Mutating a minibinder against a bacterial DUF4325 domain

The target is a bacterial DUF4325 domain-containing protein: MNEPVFIKIADLIGKPRAIAAADGEMVFKEVYPVLKEGTPVVLSFGGIRMVITAFLNAAIGKLYRDITGEEVDRLLVVTELSEAFHPALEHSKTWSKAYYADPERLERAIKEEYGDEE

The starting binder is: SKEALEKLKKEVKKANLKKKVELIQAFIDKFNAEEINEILDVFESEDGEGSDEGATAEEKEEGLLAVTKAVQKKADSSRKNSAFYRVLQ

The predicted pose of the binder on its target:
């Protein structure tokens, strides 16, 4: 039996705003190995006053790359997230599940839409 | 640039709430996430006498949400471009 691990984002990133993908990766690096072991994580947004999807995709969305959506949804508990940011979190989860199910589809769509602009 | 960042921070610090929001909305695109955090530290500073004076708590909350939308919009644009270029490279 695995006791949940509590991770507070504000303490980990040292700021009251979750807006940088790099800070999201910092959170991912703490959460991912715990979930891979099958251990639940309580991820707290306590003290976070601003959240955007760039952070959420890096911190939470990326979990769906290597962990099934069922396992992430079962093991990861998000707490203290302001209701203003709940839609951003749900969008990040939905987008990430779709993206990581077939990342070559996004690559093909980008190429068709933009061509080789480089 | 660093000079542009410090100038914006100075102007935000002395502006009232409505002007702070307008300045951030107008210029946020020029700055990276770390620089944006410095601007937001100034925006949320409570030591600006006369700057947020007279604003209700509701008006302050609306200002914060407006700034959040501007940061979200800038990041959506940058992240999309970053993702496209990483995929193409």
């Amino acid at each position: 039996m695995n006791e949940p691990v509590f991770i507070k984002i504000a303490d980990l990133i040292g700021k009251p705003r979750a807006i940088a993908a790099a800070d999201g990766e910092m959170v991912f690096k703490e959460v991912y190995p715990v979930l891979k072991e099958g251990t639940p994580v309580v991820l707290s947004f306590g003290g976070i006053r601003m959240v955007i999807t760039a952070f959420l995709n890096a911190a939470i969305g990326k979990l769906y790359r290597d962990i099934t959506g069922e396992e992430v949804d079962r093991l990861l508990v998000v707490t203290e997230l302001s209701e203003a940011f709940h839609p951003a979190l749900e969008h990040s989860k939905t987008w990430s599940k779709a993206y990581y199910a077939d990342p070559e589809r996004l690559e093909r769509a980008i190429k068709e839409e933009y061509g080789d602009e480089e | 640039s660093k000079e542009a960042l410090e100038k914006l921070k100075k102007e935000v610090k002395k502006a009232n709430l409505k002007k702070k929001v307008e300045l951030i909305q107008a210029f946020i695109d020029k700055f990276n996430a770390e620089e944006i955090n410095e601007i937001l530290d100034v925006f949320e500073s409570e030591d600006g006498e006369g700057s947020d004076e007279g604003a209700t708590a509701e008006e302050k909350e609306e200002g914060l949400l407006a700034v959040t939308k501007a940061v979200q919009k800038k990041a959506d644009s940058s992240r999309k471009n970053s993702a496209f270029y990483r995929v193409l490279q």

Every structure and every effect on binding below is a prediction model's best estimate, and none has been measured.

Problem. The starting binder is the first baseline. What does E44Y + L65V, in its third and fourth helices, do?

Solution. Predicted binding is much weaker. Binder E44 formed salt bridges with target R17 and R49, while L65 only grazed target A84. The mutant cannot be placed reliably on the target. Losing the negative charge is a plausible cause, though the two mutations cannot be separated.

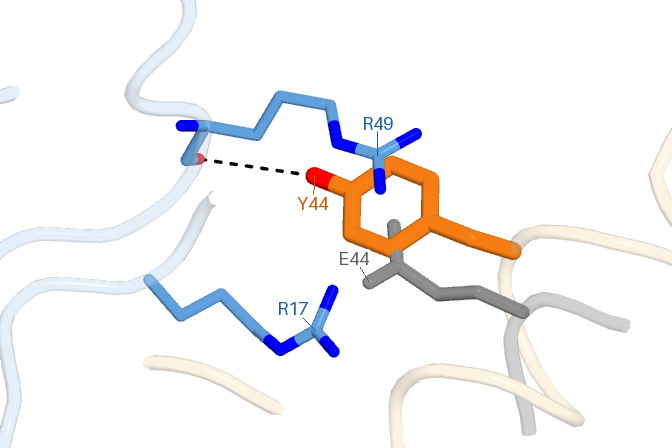
E44Y is shown near target R17 and R49, with the old side chain gray, the new one orange and target residues blue. The close-ups each come from a single predicted structure, whose polar contacts are dashed; the description keeps to bonds found in a majority of the models.

Problem. How does I36M + A75L, in the same two helices, compare with the baseline?

Solution. Predicted binding is about the same. The larger leucine at binder position 75 rests against target I19 and I52, but M36 has less contact with I19 than isoleucine had. Binder D76 gains a hydrogen bond to the backbone of target A54, while Q72 loses one to that of T53. Gains and losses may cancel.

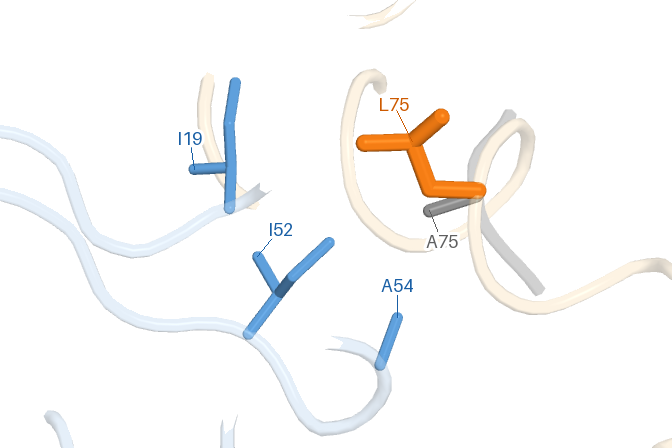
A75L is shown with target I19, I52 and A54.

Problem. What follows from E44L + Q72H?

Solution. The modelled interaction gets much weaker, and no dependable complex emerges. Leucine cannot replace the salt bridges of binder E44. In the fourth helix, Q72 lay against target I52 and hydrogen-bonded to both the side chain and backbone of T53, an arrangement the stiffer histidine may not reproduce.

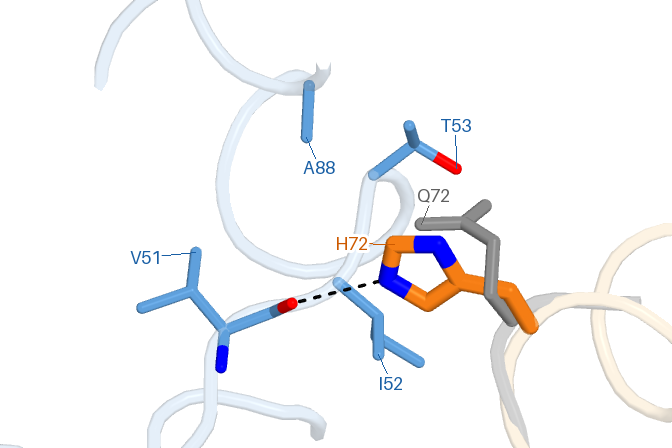
Q72H is shown with target V51, I52, T53 and A88.

Problem. The next trial is L40F + R79Y, in the third helix and a loop. What happens?

Solution. The pair is predicted to impair binding. Binder L40 sat against target R17 and M50, whereas R79 had no lasting contact. A phenyl ring may fit poorly in the leucine's place, but the mutant's placement is too uncertain to tell.

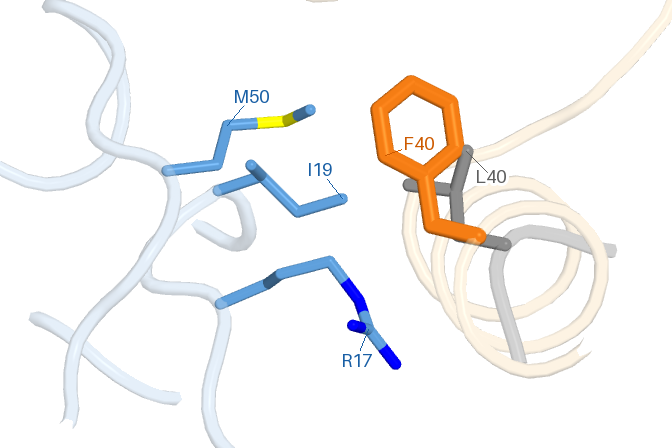
L40F is shown with target R17, I19 and M50.

Problem. What is the effect of E44K + L65I?

Solution. Predicted binding is far weaker, again without a trustworthy complex. Lysine puts a positive charge where the binder's glutamate paired with target R17 and R49, so repulsion is likely. The change at L65, which just brushed target A84, may also contribute.

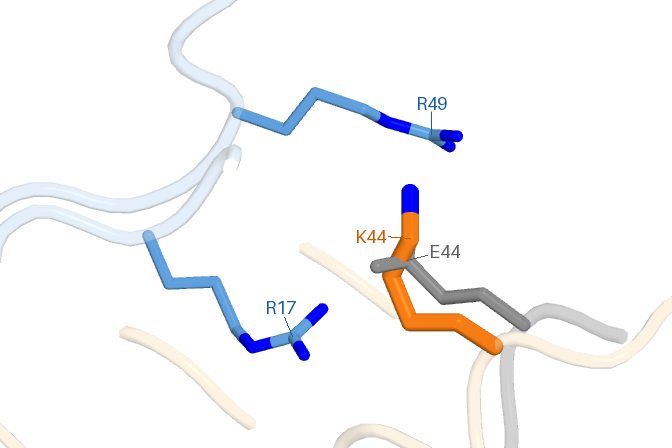
E44K is shown with target R17 and R49.

Problem. How does R79M + V87E, in the loop and fifth helix, fare?

Solution. The modelled interaction is essentially unchanged. Neither binder position holds a consistent contact before or after, which may be why changes of charge are tolerated.

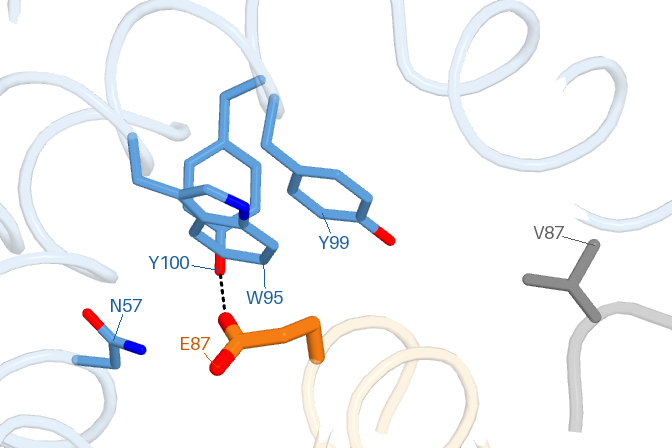
V87E is shown with target N57, W95, Y99 and Y100, the old binder overlaid on the new pose.

Problem. What does the loop pair R79K + K80E do?

Solution. Predicted binding is stronger, and this becomes the baseline. Binder K80 had a faint contact with target Y114, and neither new residue engages the target consistently. The loop becomes less positive, but the contacts do not explain the gain.

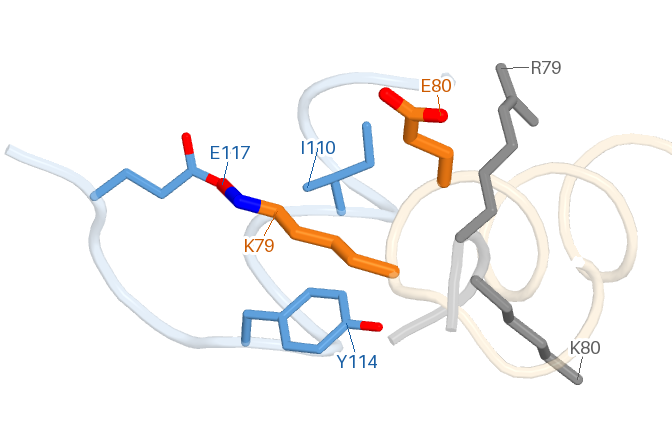
R79K + K80E is shown with target I110, Y114 and E117, the old binder overlaid on the new pose.

Problem. What comes of V67I + R86P + V87F, in the fourth and fifth helices?

Solution. The trio is predicted to improve binding and is carried forward. Binder I67 keeps valine's contact with target M50, and as the binder repositions, L64 reaches M50 too. Position 86 gives up target E113, and position 87 trades L106 for a light touch on N57. Better nonpolar coverage of M50 may help, but no single mutation can be credited.

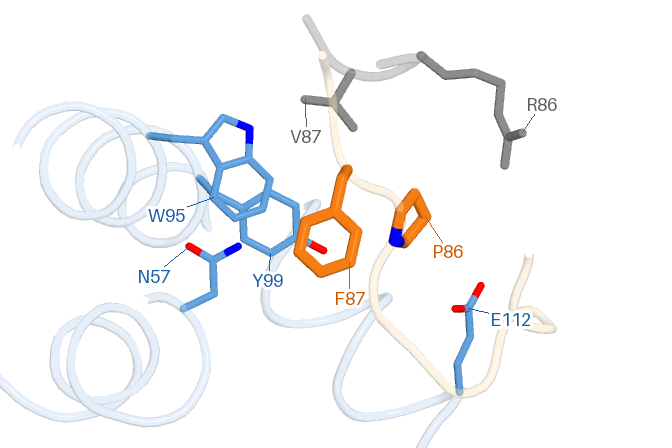
V87F + R86P is shown with target N57, W95, Y99 and E112, the old binder overlaid on the new pose.

Problem. How does E44H + L88V compare with the baseline?

Solution. The modelled interaction gets weaker. Binder H44 still lies against target R17 and R49, but a hydrogen bond to R17 replaces the salt bridges. The binder moves, taking L64 away from target R49 and M50 and loosening Q72 from T53. Position 88 has no regular partner either way, so the lost charge is the likelier cause.

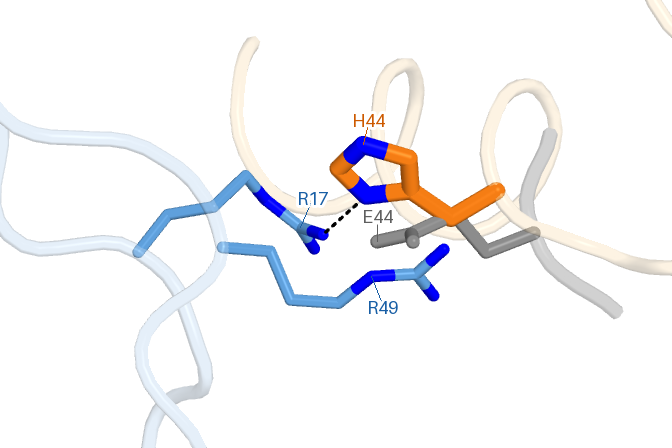
E44H is shown with target R17 and R49.

Problem. What happens with N37D + L64T, in the third and fourth helices?

Solution. Predicted binding is weaker. Binder D37 gains salt bridges to target K15 and R17 and keeps its backbone hydrogen bond to R17, but loses asparagine's contact with I19. The smaller T64 scarcely reaches target R49 and M50, and the binder shifts. The new charge pairs apparently do not make up for the lost packing.

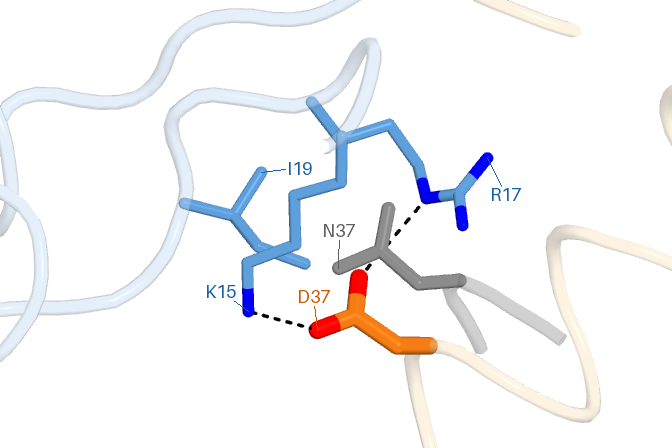
N37D is shown with target K15, R17 and I19.

Problem. What does Y85Q + L88K do in the fifth helix?

Solution. It leaves predicted binding about level. Binder position 85 loses a marginal contact with target Y100, and K88 gains marginal ones with W95 and Y99. The binder settles differently, bringing F84 against target N57. These small exchanges seem to balance.

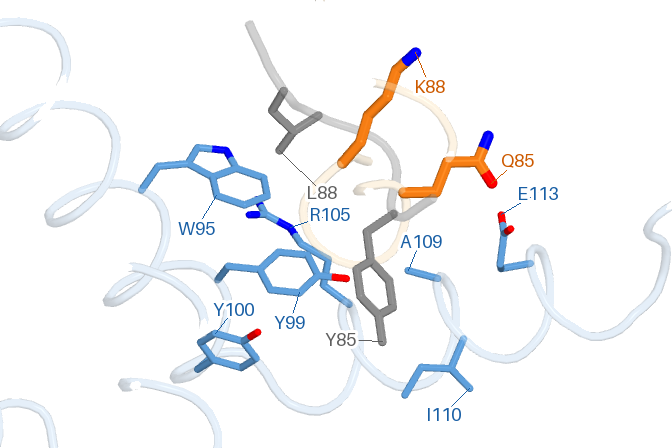
Y85Q + L88K is shown with target W95, Y99, Y100 and their neighbours.

Problem. How does the fourth helix take L64V + L65K?

Solution. The pair is predicted to impair binding severely, leaving no reliable placement. Binder L64 covered target R49 and M50, and L65 lay against target F85. Shortening one leucine and charging the other probably disrupts this largely nonpolar patch.

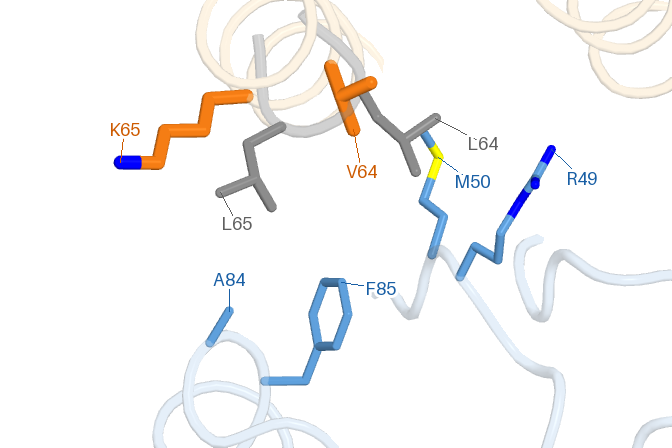
L64V + L65K is shown with target R49, M50, A84 and F85.

Problem. What results from I36T + D76L?

Solution. The modelled interaction gets weaker, and the binder changes position. Its T36 still meets target I19, while L76 loses the slight contact aspartate had with target T53. Threonine is a less hydrophobic partner for I19, which may matter, but the contacts give no clear explanation.

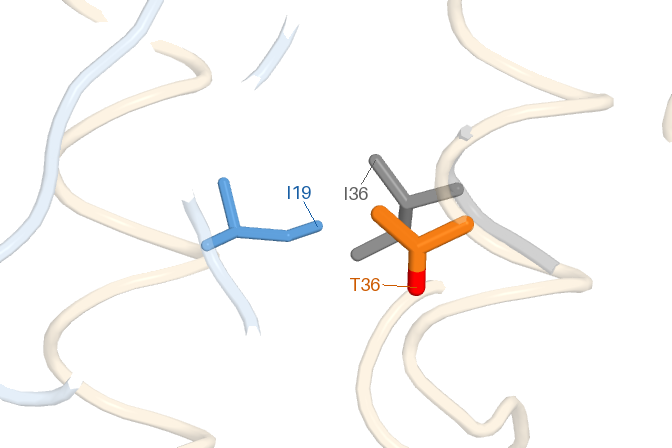
I36T is shown with target I19.

Problem. What is the outcome of I36L + P86A?

Solution. Predicted binding is weaker. Binder L36 loses the contact with target I19, suggesting that side-chain shape matters here as well as hydrophobicity. Position 86 has no persistent contact in either form, though removing proline could alter the fifth helix.

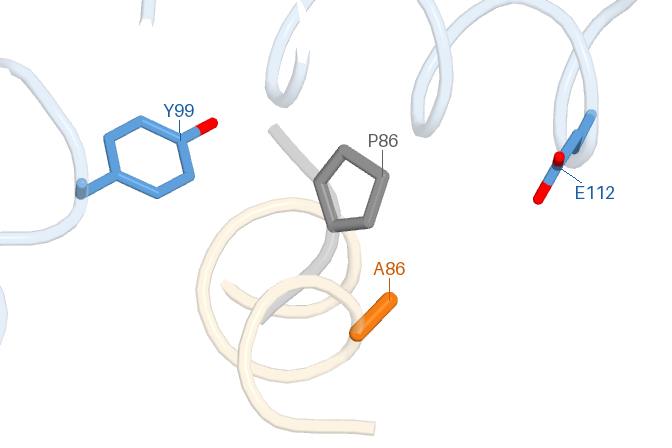
P86A is shown with target Y99 and E112.

Problem. What does E34D + N37H do in the third helix?

Solution. The modelled interaction gets stronger, making this the new baseline. Binder H37 preserves asparagine's hydrogen bonds to target R17 and its contact with I19, and also lies against K15. D34 just reaches K15, where glutamate had no regular partner. Elsewhere, binder L65 and V71 gain contacts with target A84 and M50, respectively. The pair seems to extend the interface while keeping what was there.

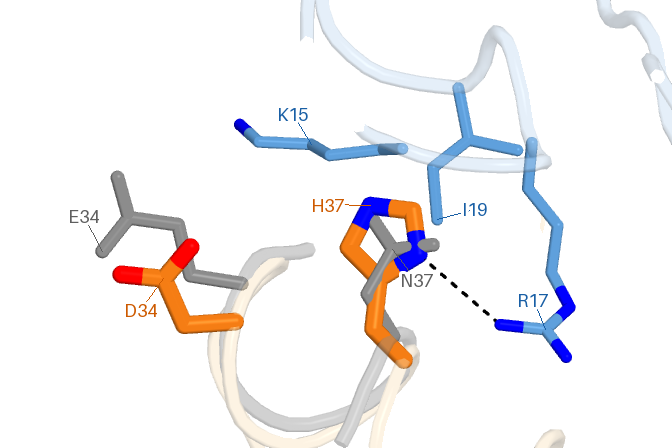
N37H + E34D is shown with target K15, R17 and I19.

Problem. How does E44D + L64S fare?

Solution. Predicted binding is much weaker. Binder D44 keeps both salt bridges but no longer lies against target R49, and S64 leaves R49 and only skims M50. The binder moves, H37 loses a hydrogen bond to target R17, and L65 parts from target A84 and F85. Keeping the charge is not enough in this pair, perhaps because both side chains are shorter.

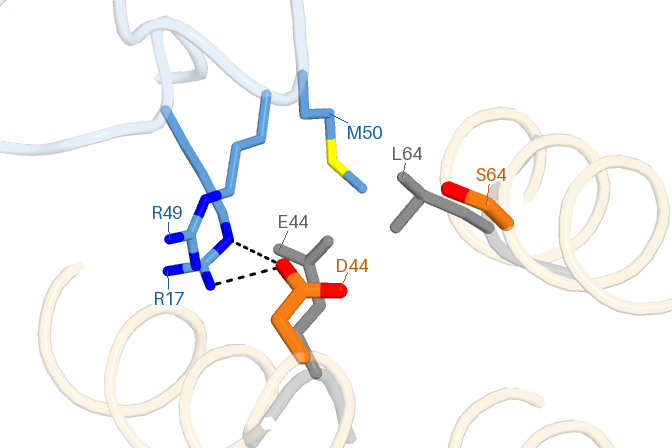
E44D + L64S is shown with target R17, R49 and M50.

Problem. What follows from A75S + N81G, in the fourth helix and the loop after it?

Solution. These mutations are predicted to improve binding and join the baseline. Binder S75, like alanine, only grazes target I52 and A54, and G81 now brushes A54. Nearby, binder E80 gains a hydrogen bond to the backbone of target A21, and S82 gains one to target E113, although L64 loses M50. Glycine may let the loop adopt a better-fitting shape, but its effect is not isolated.

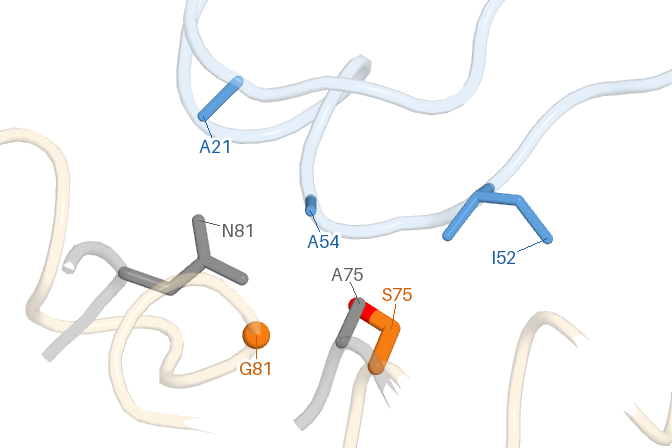
A75S + N81G is shown with target A21, I52 and A54.

Problem. What is the effect of F84Y + F87M in the fifth helix?

Solution. Predicted binding hardly changes. Binder Y84 keeps target W95, Y99 and A109 but loses L106, I110 and E113. M87 retains phenylalanine's contacts with target R65 and Y100 and picks up L106, perhaps compensating. Binder E80 also gains target A20, while I36, S82 and L88 each lose a contact. The baseline stays.

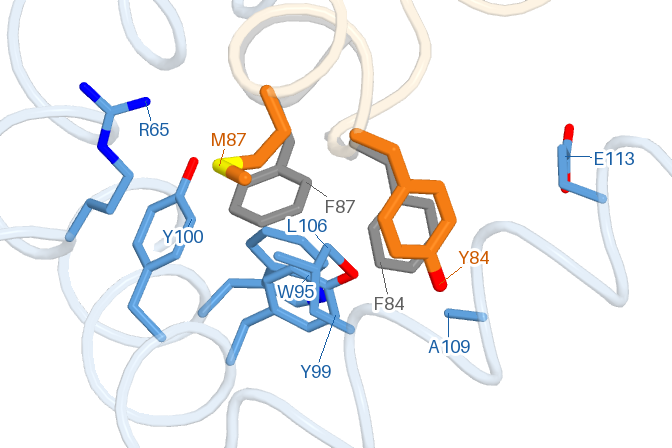
F84Y + F87M is shown with target R65, W95, Y99, Y100, L106, A109 and E113.

Problem. What happens with H37Q + D41Y in the third helix?

Solution. The modelled interaction gets far weaker. Binder Q37 still hydrogen-bonds to target R17 and meets K15 and I19, but Y41 exchanges aspartate's salt bridge to R17 for a glancing contact. Binder E61 also loses its salt bridge to target R49, and I36 and S82 lose target I19 and E113, respectively. Removing the charge at 41 is the more likely cause, though this is an inference.

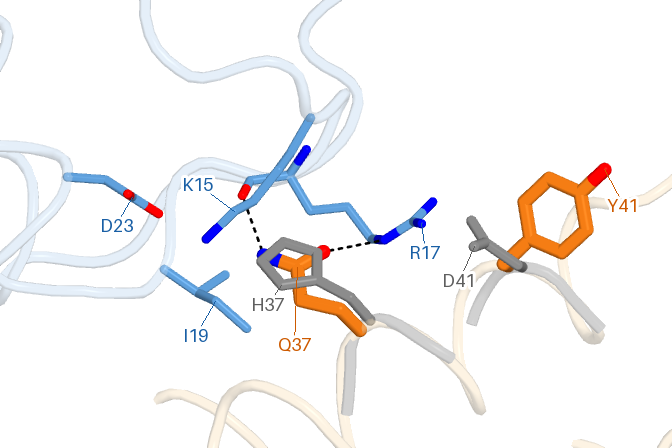
H37Q + D41Y is shown with target K15, R17, I19 and D23.

The best design carries E34D + N37H + V67I + A75S + R79K + K80E + N81G + R86P + V87F. Its complex is modelled with confidence, and its predicted binding is much stronger than the starting binder's.

Its sequence is: SKEALEKLKKEVKKANLKKKVELIQAFIDKFNADEIHEILDVFESEDGEGSDEGATAEEKEEGLLAITKAVQKKSDSSKEGSAFYPFLQ

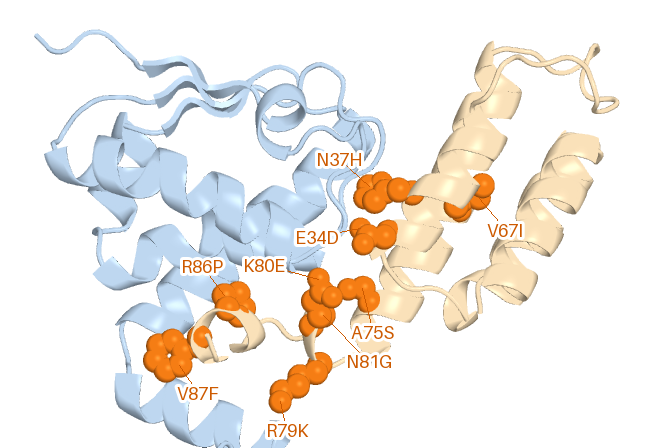
The final complex is shown with the target pale blue, the binder pale orange and side chains that differ from the start as orange spheres.

The predictions favor acidic side chains facing the target's K15, R17 and R49, supplied by binder D34, D41, E44 and E61, with H37 adding hydrogen bonds and packing. Around target I19, M50 and I52, they favor aliphatic residues such as binder I36, L40 and V71, with L64 against target R49 and Q72 hydrogen-bonding to target T53.

Further along, the favored binder loop has a small, flexible G81 between E80 and S82, which hydrogen-bond to the target. Binder F84 and F87 bring large hydrophobic side chains to the surface around target W95, Y99 and Y100, where tyrosine and methionine together serve about equally well.

The predictions argue against replacing binder E44, shrinking L64, putting a charge at 65, or placing aromatic rings at 40 and 41. Each of these came paired with another mutation, so the warnings are inferred, and those repeated across trials, at 44 and 64, are the best supported.